The starting design is a 119-residue nanobody with no dependable modelled position on its target, a toxin from a Flavobacteriaceae bacterium. All structures and binding effects described here are computed, not measured.

Target sequence: MKLKLSQKTLYDLEAIYSYGEDKFGSKQSYEYLKSINEHFKIILENPNIGRNRNEIKIGLHSFPHRSHIIFYRVFKENNRIVSVLHGSRDYVNFLKK

Starting nanobody: QVQLQESGGGLVQAGGSLRLSCAASGITYFFNEMAWYRQTPGKQRERIAIIDFIFQIEYVDSVKGRFTISRDDAKNTMYLQMNSLIPEDTAVYYCNLTEIRGGRETDFWGRGTQVTVSS

Co-folded model of the target and the binder:
Amino acid sequence: MKLKLSQKTLYDLEAIYSYGEDKFGSKQSYEYLKSINEHFKIILENPNIGRNRNEIKIGLHSFPHRSHIIFYRVFKENNRIVSVLHGSRDYVNFLKK
Amino acid sequence: QVQLQESGGGLVQAGGSLRLSCAASGITYFFNEMAWYRQTPGKQRERIAIIDFIFQIEYVDSVKGRFTISRDDAKNTMYLQMNSLIPEDTAVYYCNLTEIRGGRETDFWGRGTQVTVSS
Repeated sequence: MKLKLSQKTLYDLEAIYSYGEDKFGSKQSYEYLKSINEHFKIILENPNIGRNRNEIKIGLHSFPHRSHIIFYRVFKENNRIVSVLHGSRDYVNFLKK
Repeated sequence: QVQLQESGGGLVQAGGSLRLSCAASGITYFFNEMAWYRQTPGKQRERIAIIDFIFQIEYVDSVKGRFTISRDDAKNTMYLQMNSLIPEDTAVYYCNLTEIRGGRETDFWGRGTQVTVSS
């Protein structure tokens, strides 16, 4: 079983890291990203742990992590992280596109 | 600064196994890759296994199925389980970490550990 990160997710993670680095320093930003990454592992092991979000897009799931939400889809041979968005954003409209 | 320390090398008979460890300290950048390289005298170092920050793995063909790389970020340690060793695996094994910042790569290296496989 493999975990795949979308290009959007890689961009999201880099933005989260850069923001945290600027505001809190490299060490704290590193630890936050590491904690997000641990939840990717949990999702890989337990794909149904997240909330079903079919109201946004068929097959989409979400899993909260502190101030962010991890969005992902489950496929037969892999899980795909679609995005990692701040919980204060209008993610419903953003993700429907 | 990133510092890497290998351990677990030594002398082993053909068909045997070794487990190498690489303890890392000073890591502050999330987007990095860790790898094992090896070098025999008179040859260039070759990368034999790589594991990225989301634990995705690649091996060169010569070690596929015999070697297993893993990474424990809670301990900041990377491992190389080497099974079914052959004399051609004799080399100095190096731990490597590469930080990828905005497309630029910065490499950090350990001092290496000798693995010797006798027939």

Numbering runs sequentially along each chain, with no antibody scheme. Every change is in the nanobody, in loop CDR1, CDR2 or CDR3, and each step is compared with the current lead, the best design so far.

## Step 1

What do F55E and Q56I do in CDR2?

They lower predicted affinity. A ring becomes an acid and an amide becomes a hydrocarbon, but neither design has a reliable pose to explain the loss.

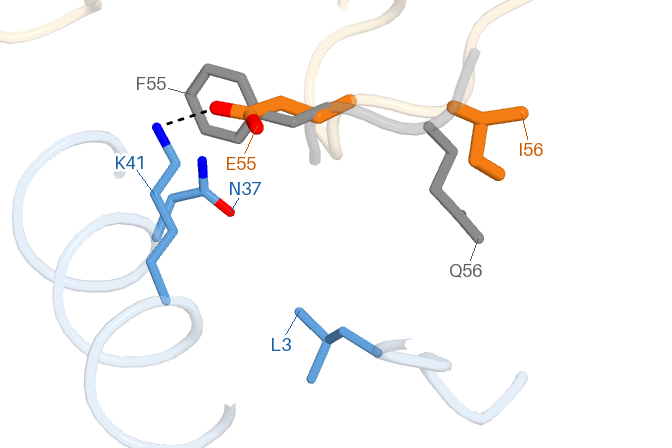
F55E and Q56I with target L3, N37 and K41, showing old side chains in gray, new ones in orange and target residues in blue. Only one of the repeated predictions is pictured each time, with dashes for its possible hydrogen bonds; the text counts only contacts that most of the models share.

## Step 2

How about F30L in CDR1 with R101I in CDR3?

Predicted affinity is about the same. Removing a ring and a positive charge leaves the pose unresolved, and the start remains the current lead.

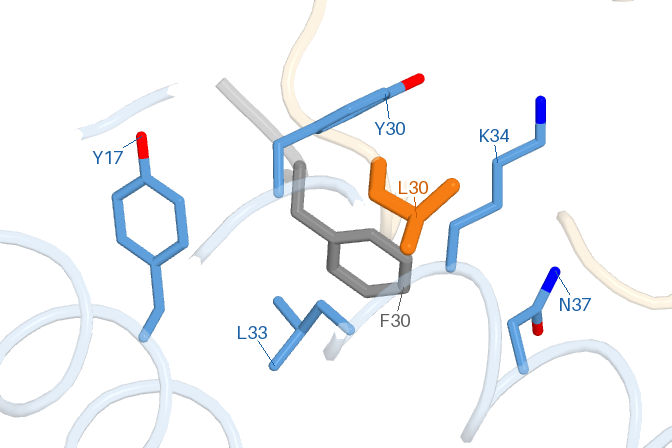
F30L with target Y30, L33 and K34.

## Step 3

What follows from Y29I and F31Y in CDR1?

Predicted affinity is lower. One position loses its ring and the other gains a hydroxyl, with no trustworthy contacts to interpret.

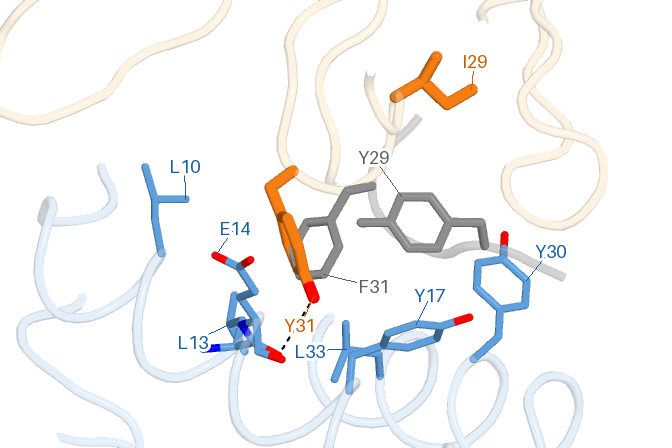
Y29I and F31Y with target L13, Y17 and L33.

## Step 4

How does CDR2 take F55Y and Q56L?

The pair gives lower predicted affinity. As in step 1, position 56 loses its amide, but an uncertain pose leaves the cause open.

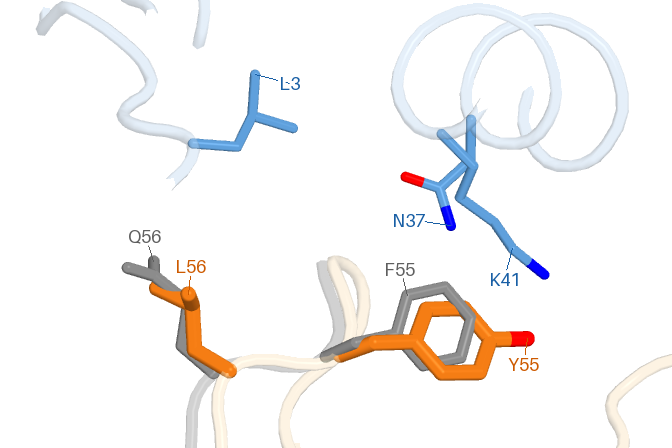
F55Y and Q56L with target L3, N37 and K41.

## Step 5

What happens with Y29V and F30V?

Predicted affinity drops. Two CDR1 rings shrink to small branched side chains, and the nanobody still finds no settled position.

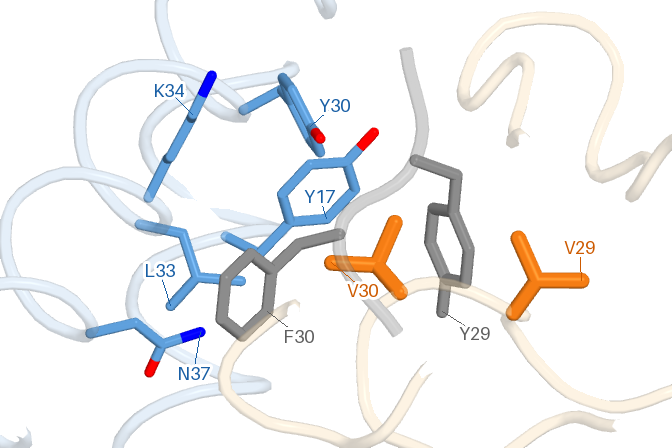
Y29V and F30V with target Y17, Y30 and L33.

## Step 6

What comes of F31W in CDR1 with F53L in CDR2?

Predicted affinity is much higher, making this the current lead. A defined pose appears, with W31 against target L13, L33, N37 and F40, a mostly hydrophobic helical patch suited to an aromatic ring. L53 only grazes target L5, L10 and N37. Either change could be responsible.

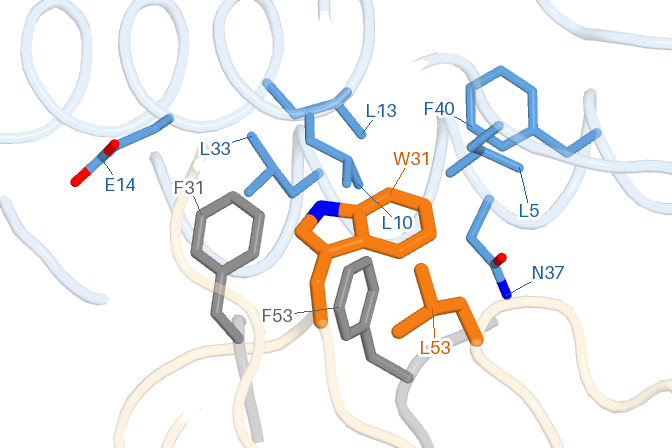
F31W and F53L with target L5, L13, L33 and F40.

## Step 7

What is the effect of I100V and G102R in CDR3?

Predicted affinity falls sharply. The shorter V100 loses the packing of I100 on target L10. R102 lies against target Y11 but lacks glycine's backbone hydrogen bond to target E14. Binder Y29 gains a hydrogen bond to that glutamate while leaving target Y17 and L33, so the lost packing may outweigh the gains.

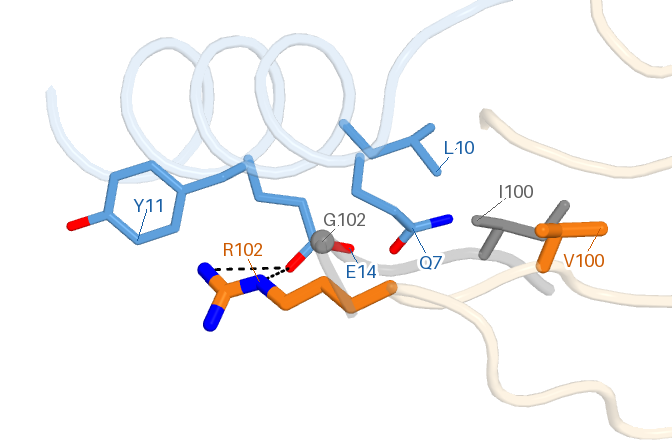
I100V and G102R with target L10, Y11 and E14.

## Step 8

Where do F30L and L53I take the design?

To a much lower predicted affinity, with no reliable pose. In the current lead, F30 spans target Y30, L33, K34 and N37, while L53 makes little contact. Leucine may cover that stretch less well than a flat ring, though branching at 53 could also interfere.

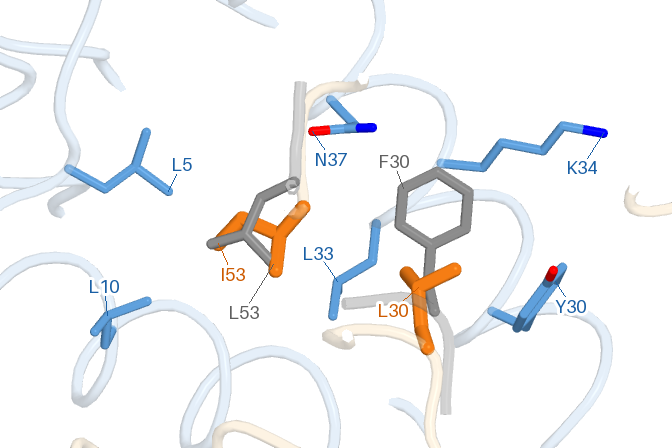
F30L and L53I with target L5, Y30, L33 and N37.

## Step 9

What if CDR1 carries Y29N and F30V?

Predicted affinity is far lower. Y29 packs on target Y17 and L33 in the current lead, and F30 shares that leucine. With both rings gone the pose becomes uncertain, suggesting that they help anchor the loop.

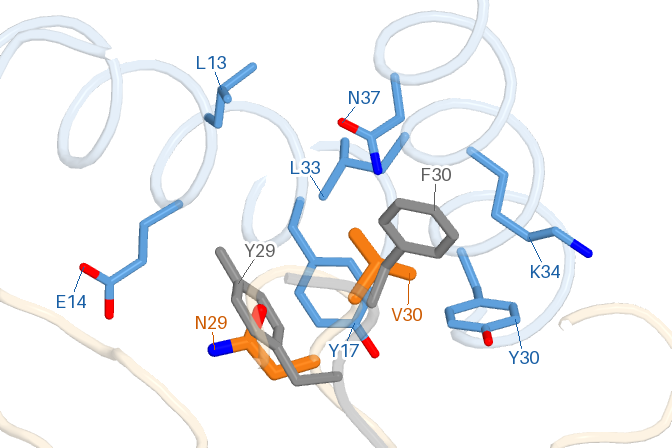
Y29N and F30V with target Y17, Y30 and L33.

## Step 10

How do Y29V and F55L fare?

They lower predicted affinity greatly, and the pose is again unresolved. The changes remove the Y29 ring from target Y17 and L33 and the F55 ring from target K41. Valine probably lacks tyrosine's reach, but the two effects cannot be separated.

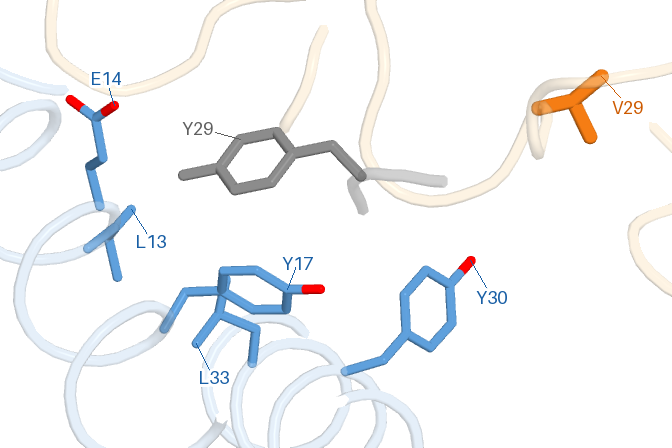
Y29V, overlaid on the earlier design's pose, with target Y17 and L33.

## Step 11

What results from W31F in CDR1 and G103L in CDR3?

Predicted affinity is much higher, and both enter the current lead. F31 touches the same four target residues as tryptophan, so the larger ring appears unnecessary. G103 only brushed target Q7 and Y11, whereas leucine supplies a side chain that packs on Q7. Binder R101 also comes against target E14. The added packing may help, but neither change is tested alone.

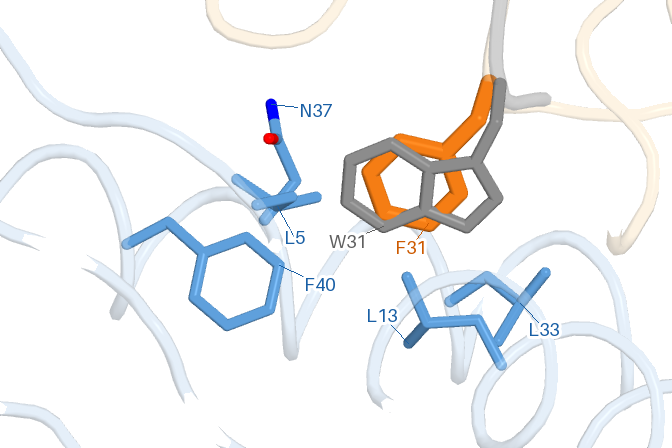
W31F with target L13, L33, N37 and F40.

## Step 12

What do Y29N and F31Q do to CDR1?

Predicted affinity ends up far lower, and no clear pose survives. In the current lead, Y29 hydrogen-bonds to the backbone of target E14 as well as packing, and F31 covers the hydrophobic patch. Polar amides are probably poor substitutes on these surfaces.

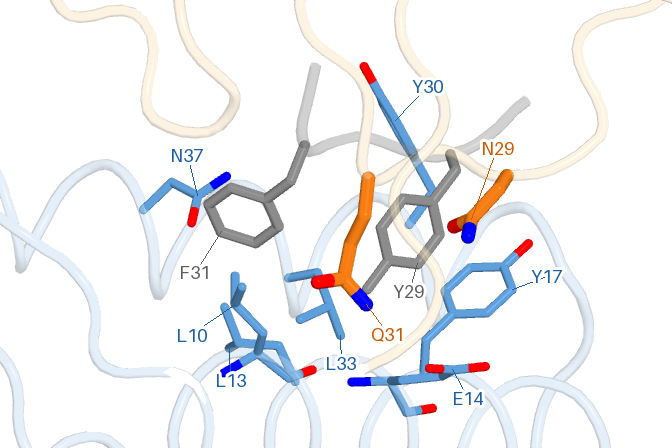
Y29N and F31Q with target L13, E14, Y17 and L33.

## Step 13

And F31I together with L53V?

Predicted affinity is much lower. I31 keeps target L13 and L33 but misses N37 and F40, suggesting that the patch needs a ring's breadth as well as hydrophobicity. Position 53 trades packing on target L5 for a backbone hydrogen bond to N37.

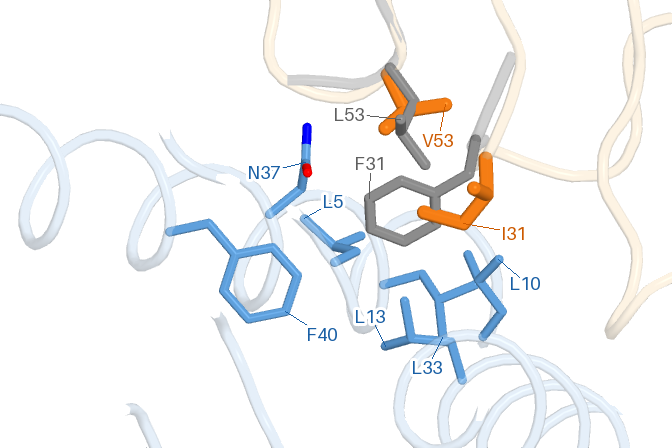
F31I and L53V with target L5, L13, N37 and F40.

## Step 14

What do F30Y in CDR1 and I57D in CDR2 bring?

Predicted affinity is essentially unchanged, so the current lead stays. The new tyrosine keeps phenylalanine's contacts and adds a hydrogen bond to target N37, so either ring seems to fit. Position 57 has no persistent target contact before or after.

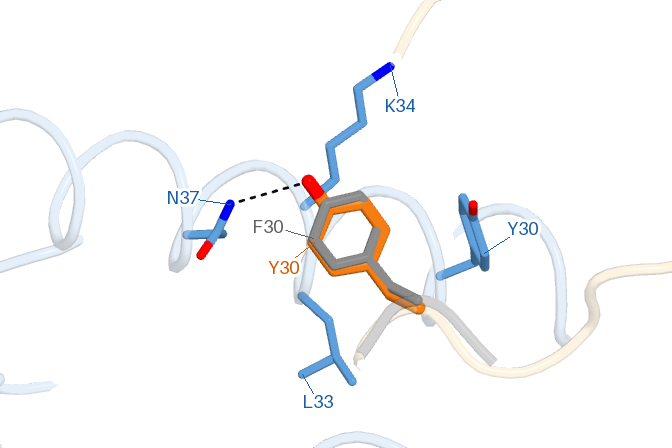
Binder F30Y with target Y30, L33, K34 and N37.

## Step 15

How does Y29N combine with L103Y?

The result is a far lower predicted affinity. N29 merely brushes target Y17, losing tyrosine's hydrogen bond and packing, and Y103 gives up leucine's contact with target Q7. The pose shifts, carrying binder F30 from target L33, K34 and N37 to Y17 and S26. This again fits an anchoring role for Y29.

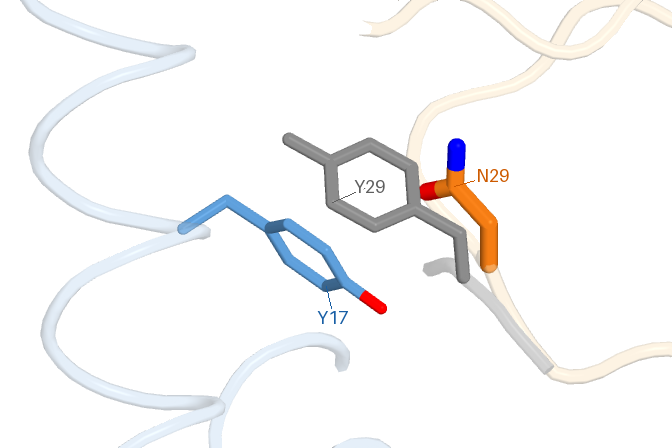
Y29N with target Y17, the old binder overlaid on the new pose.

## Step 16

What happens when CDR2 takes L53S and F55G?

Predicted affinity is higher, and this becomes the current lead. S53 exchanges leucine's packing on target L5 for a backbone hydrogen bond to N37, and G55 drops the ring's contact with target K41. Binder I54 leaves target L5 and gains K41 and L44, while binder Y29 adds packing on target E14. Smaller neighbours may let I54 settle better. The N37 bond alone seems insufficient, since it also forms in steps 13 and 14.

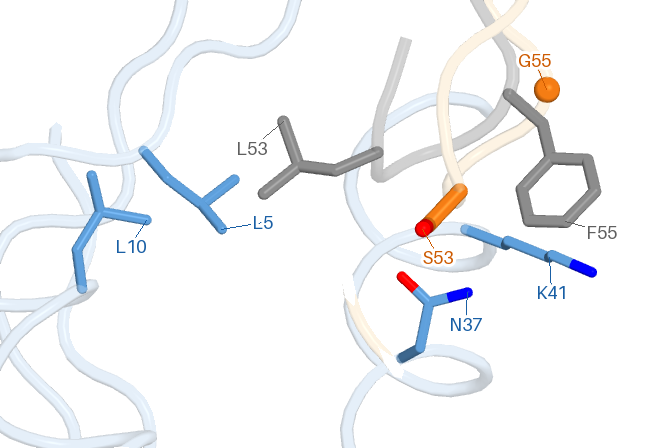
L53S and F55G with target L5, N37 and K41.

## Step 17

What about T28S in CDR1 with G102N in CDR3?

Predicted affinity goes down. S28 preserves threonine's backbone hydrogen bond to target Y17. Where glycine barely made contact, N102 packs on target L10 and Y11, and its backbone bonds to E14. However, binder R101 leaves target Y17 and binder L103 leaves target Q7, so a side chain at 102 may disturb the surrounding packing.

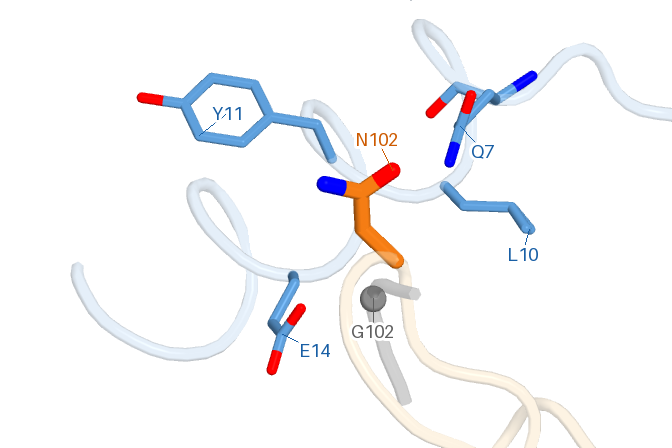
G102N with target Q7, L10, Y11 and E14.

## Step 18

How do Y29T in CDR1 and I54V in CDR2 play out?

They give much lower predicted affinity. T29 loses target E14, Y17 and L33 and only grazes target Y30. V54 keeps target F40 and K41 but loses L3 and L44, and binder T28, F30 and R101 each shed a contact. Both replacements seem too short for their sites.

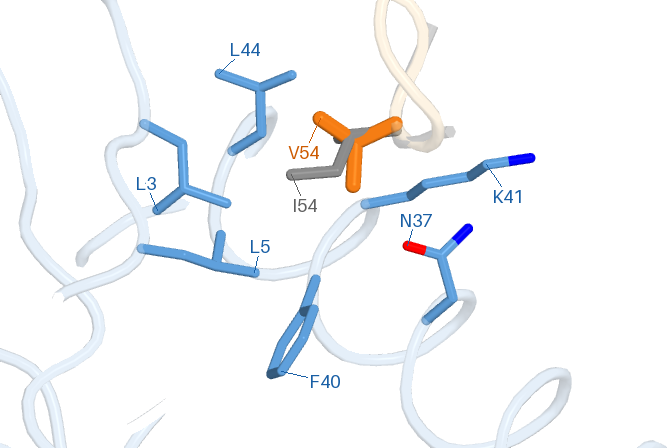
Y29T and I54V with target L3, F40, K41 and L44.

## What this target wants

The best design comes from step 16. It differs from the start by F53S, F55G and G103L, and has a well-defined modelled interface and far higher predicted affinity.

Final nanobody: QVQLQESGGGLVQAGGSLRLSCAASGITYFFNEMAWYRQTPGKQRERIAIIDSIGQIEYVDSVKGRFTISRDDAKNTMYLQMNSLIPEDTAVYYCNLTEIRGLRETDFWGRGTQVTVSS

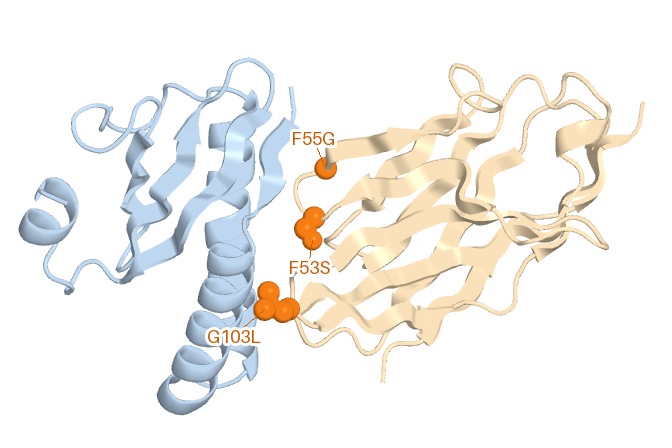
The final complex, target in pale blue and binder in pale orange, with side chains that differ from the start as orange spheres.

The predictions favor three aromatic residues in CDR1 against the target's helices. Binder Y29 packs on target E14, Y17 and L33 and bonds to the E14 backbone. Position 30 takes phenylalanine or tyrosine across target Y30, L33, K34 and N37, and F31 covers target L13, L33, N37 and F40.

In CDR2, they favor small residues at 53 and 55 around I54, whose hydrophobic side chain reaches target L3, F40, K41 and L44. Binder Q56 bonds to the backbone of target L3, and binder E58 forms a salt bridge with target K2. In CDR3, they favor I100 on target L10, a flexible glycine at 102 and L103 on target Q7, with R101 forming a salt bridge to target E14.

Designs fare worse in the predictions when they replace the CDR1 rings of a seated nanobody with non-aromatic residues, shorten I54 or I100, or add a side chain at 102. Every step pairs two changes, so these preferences for individual positions remain inferences.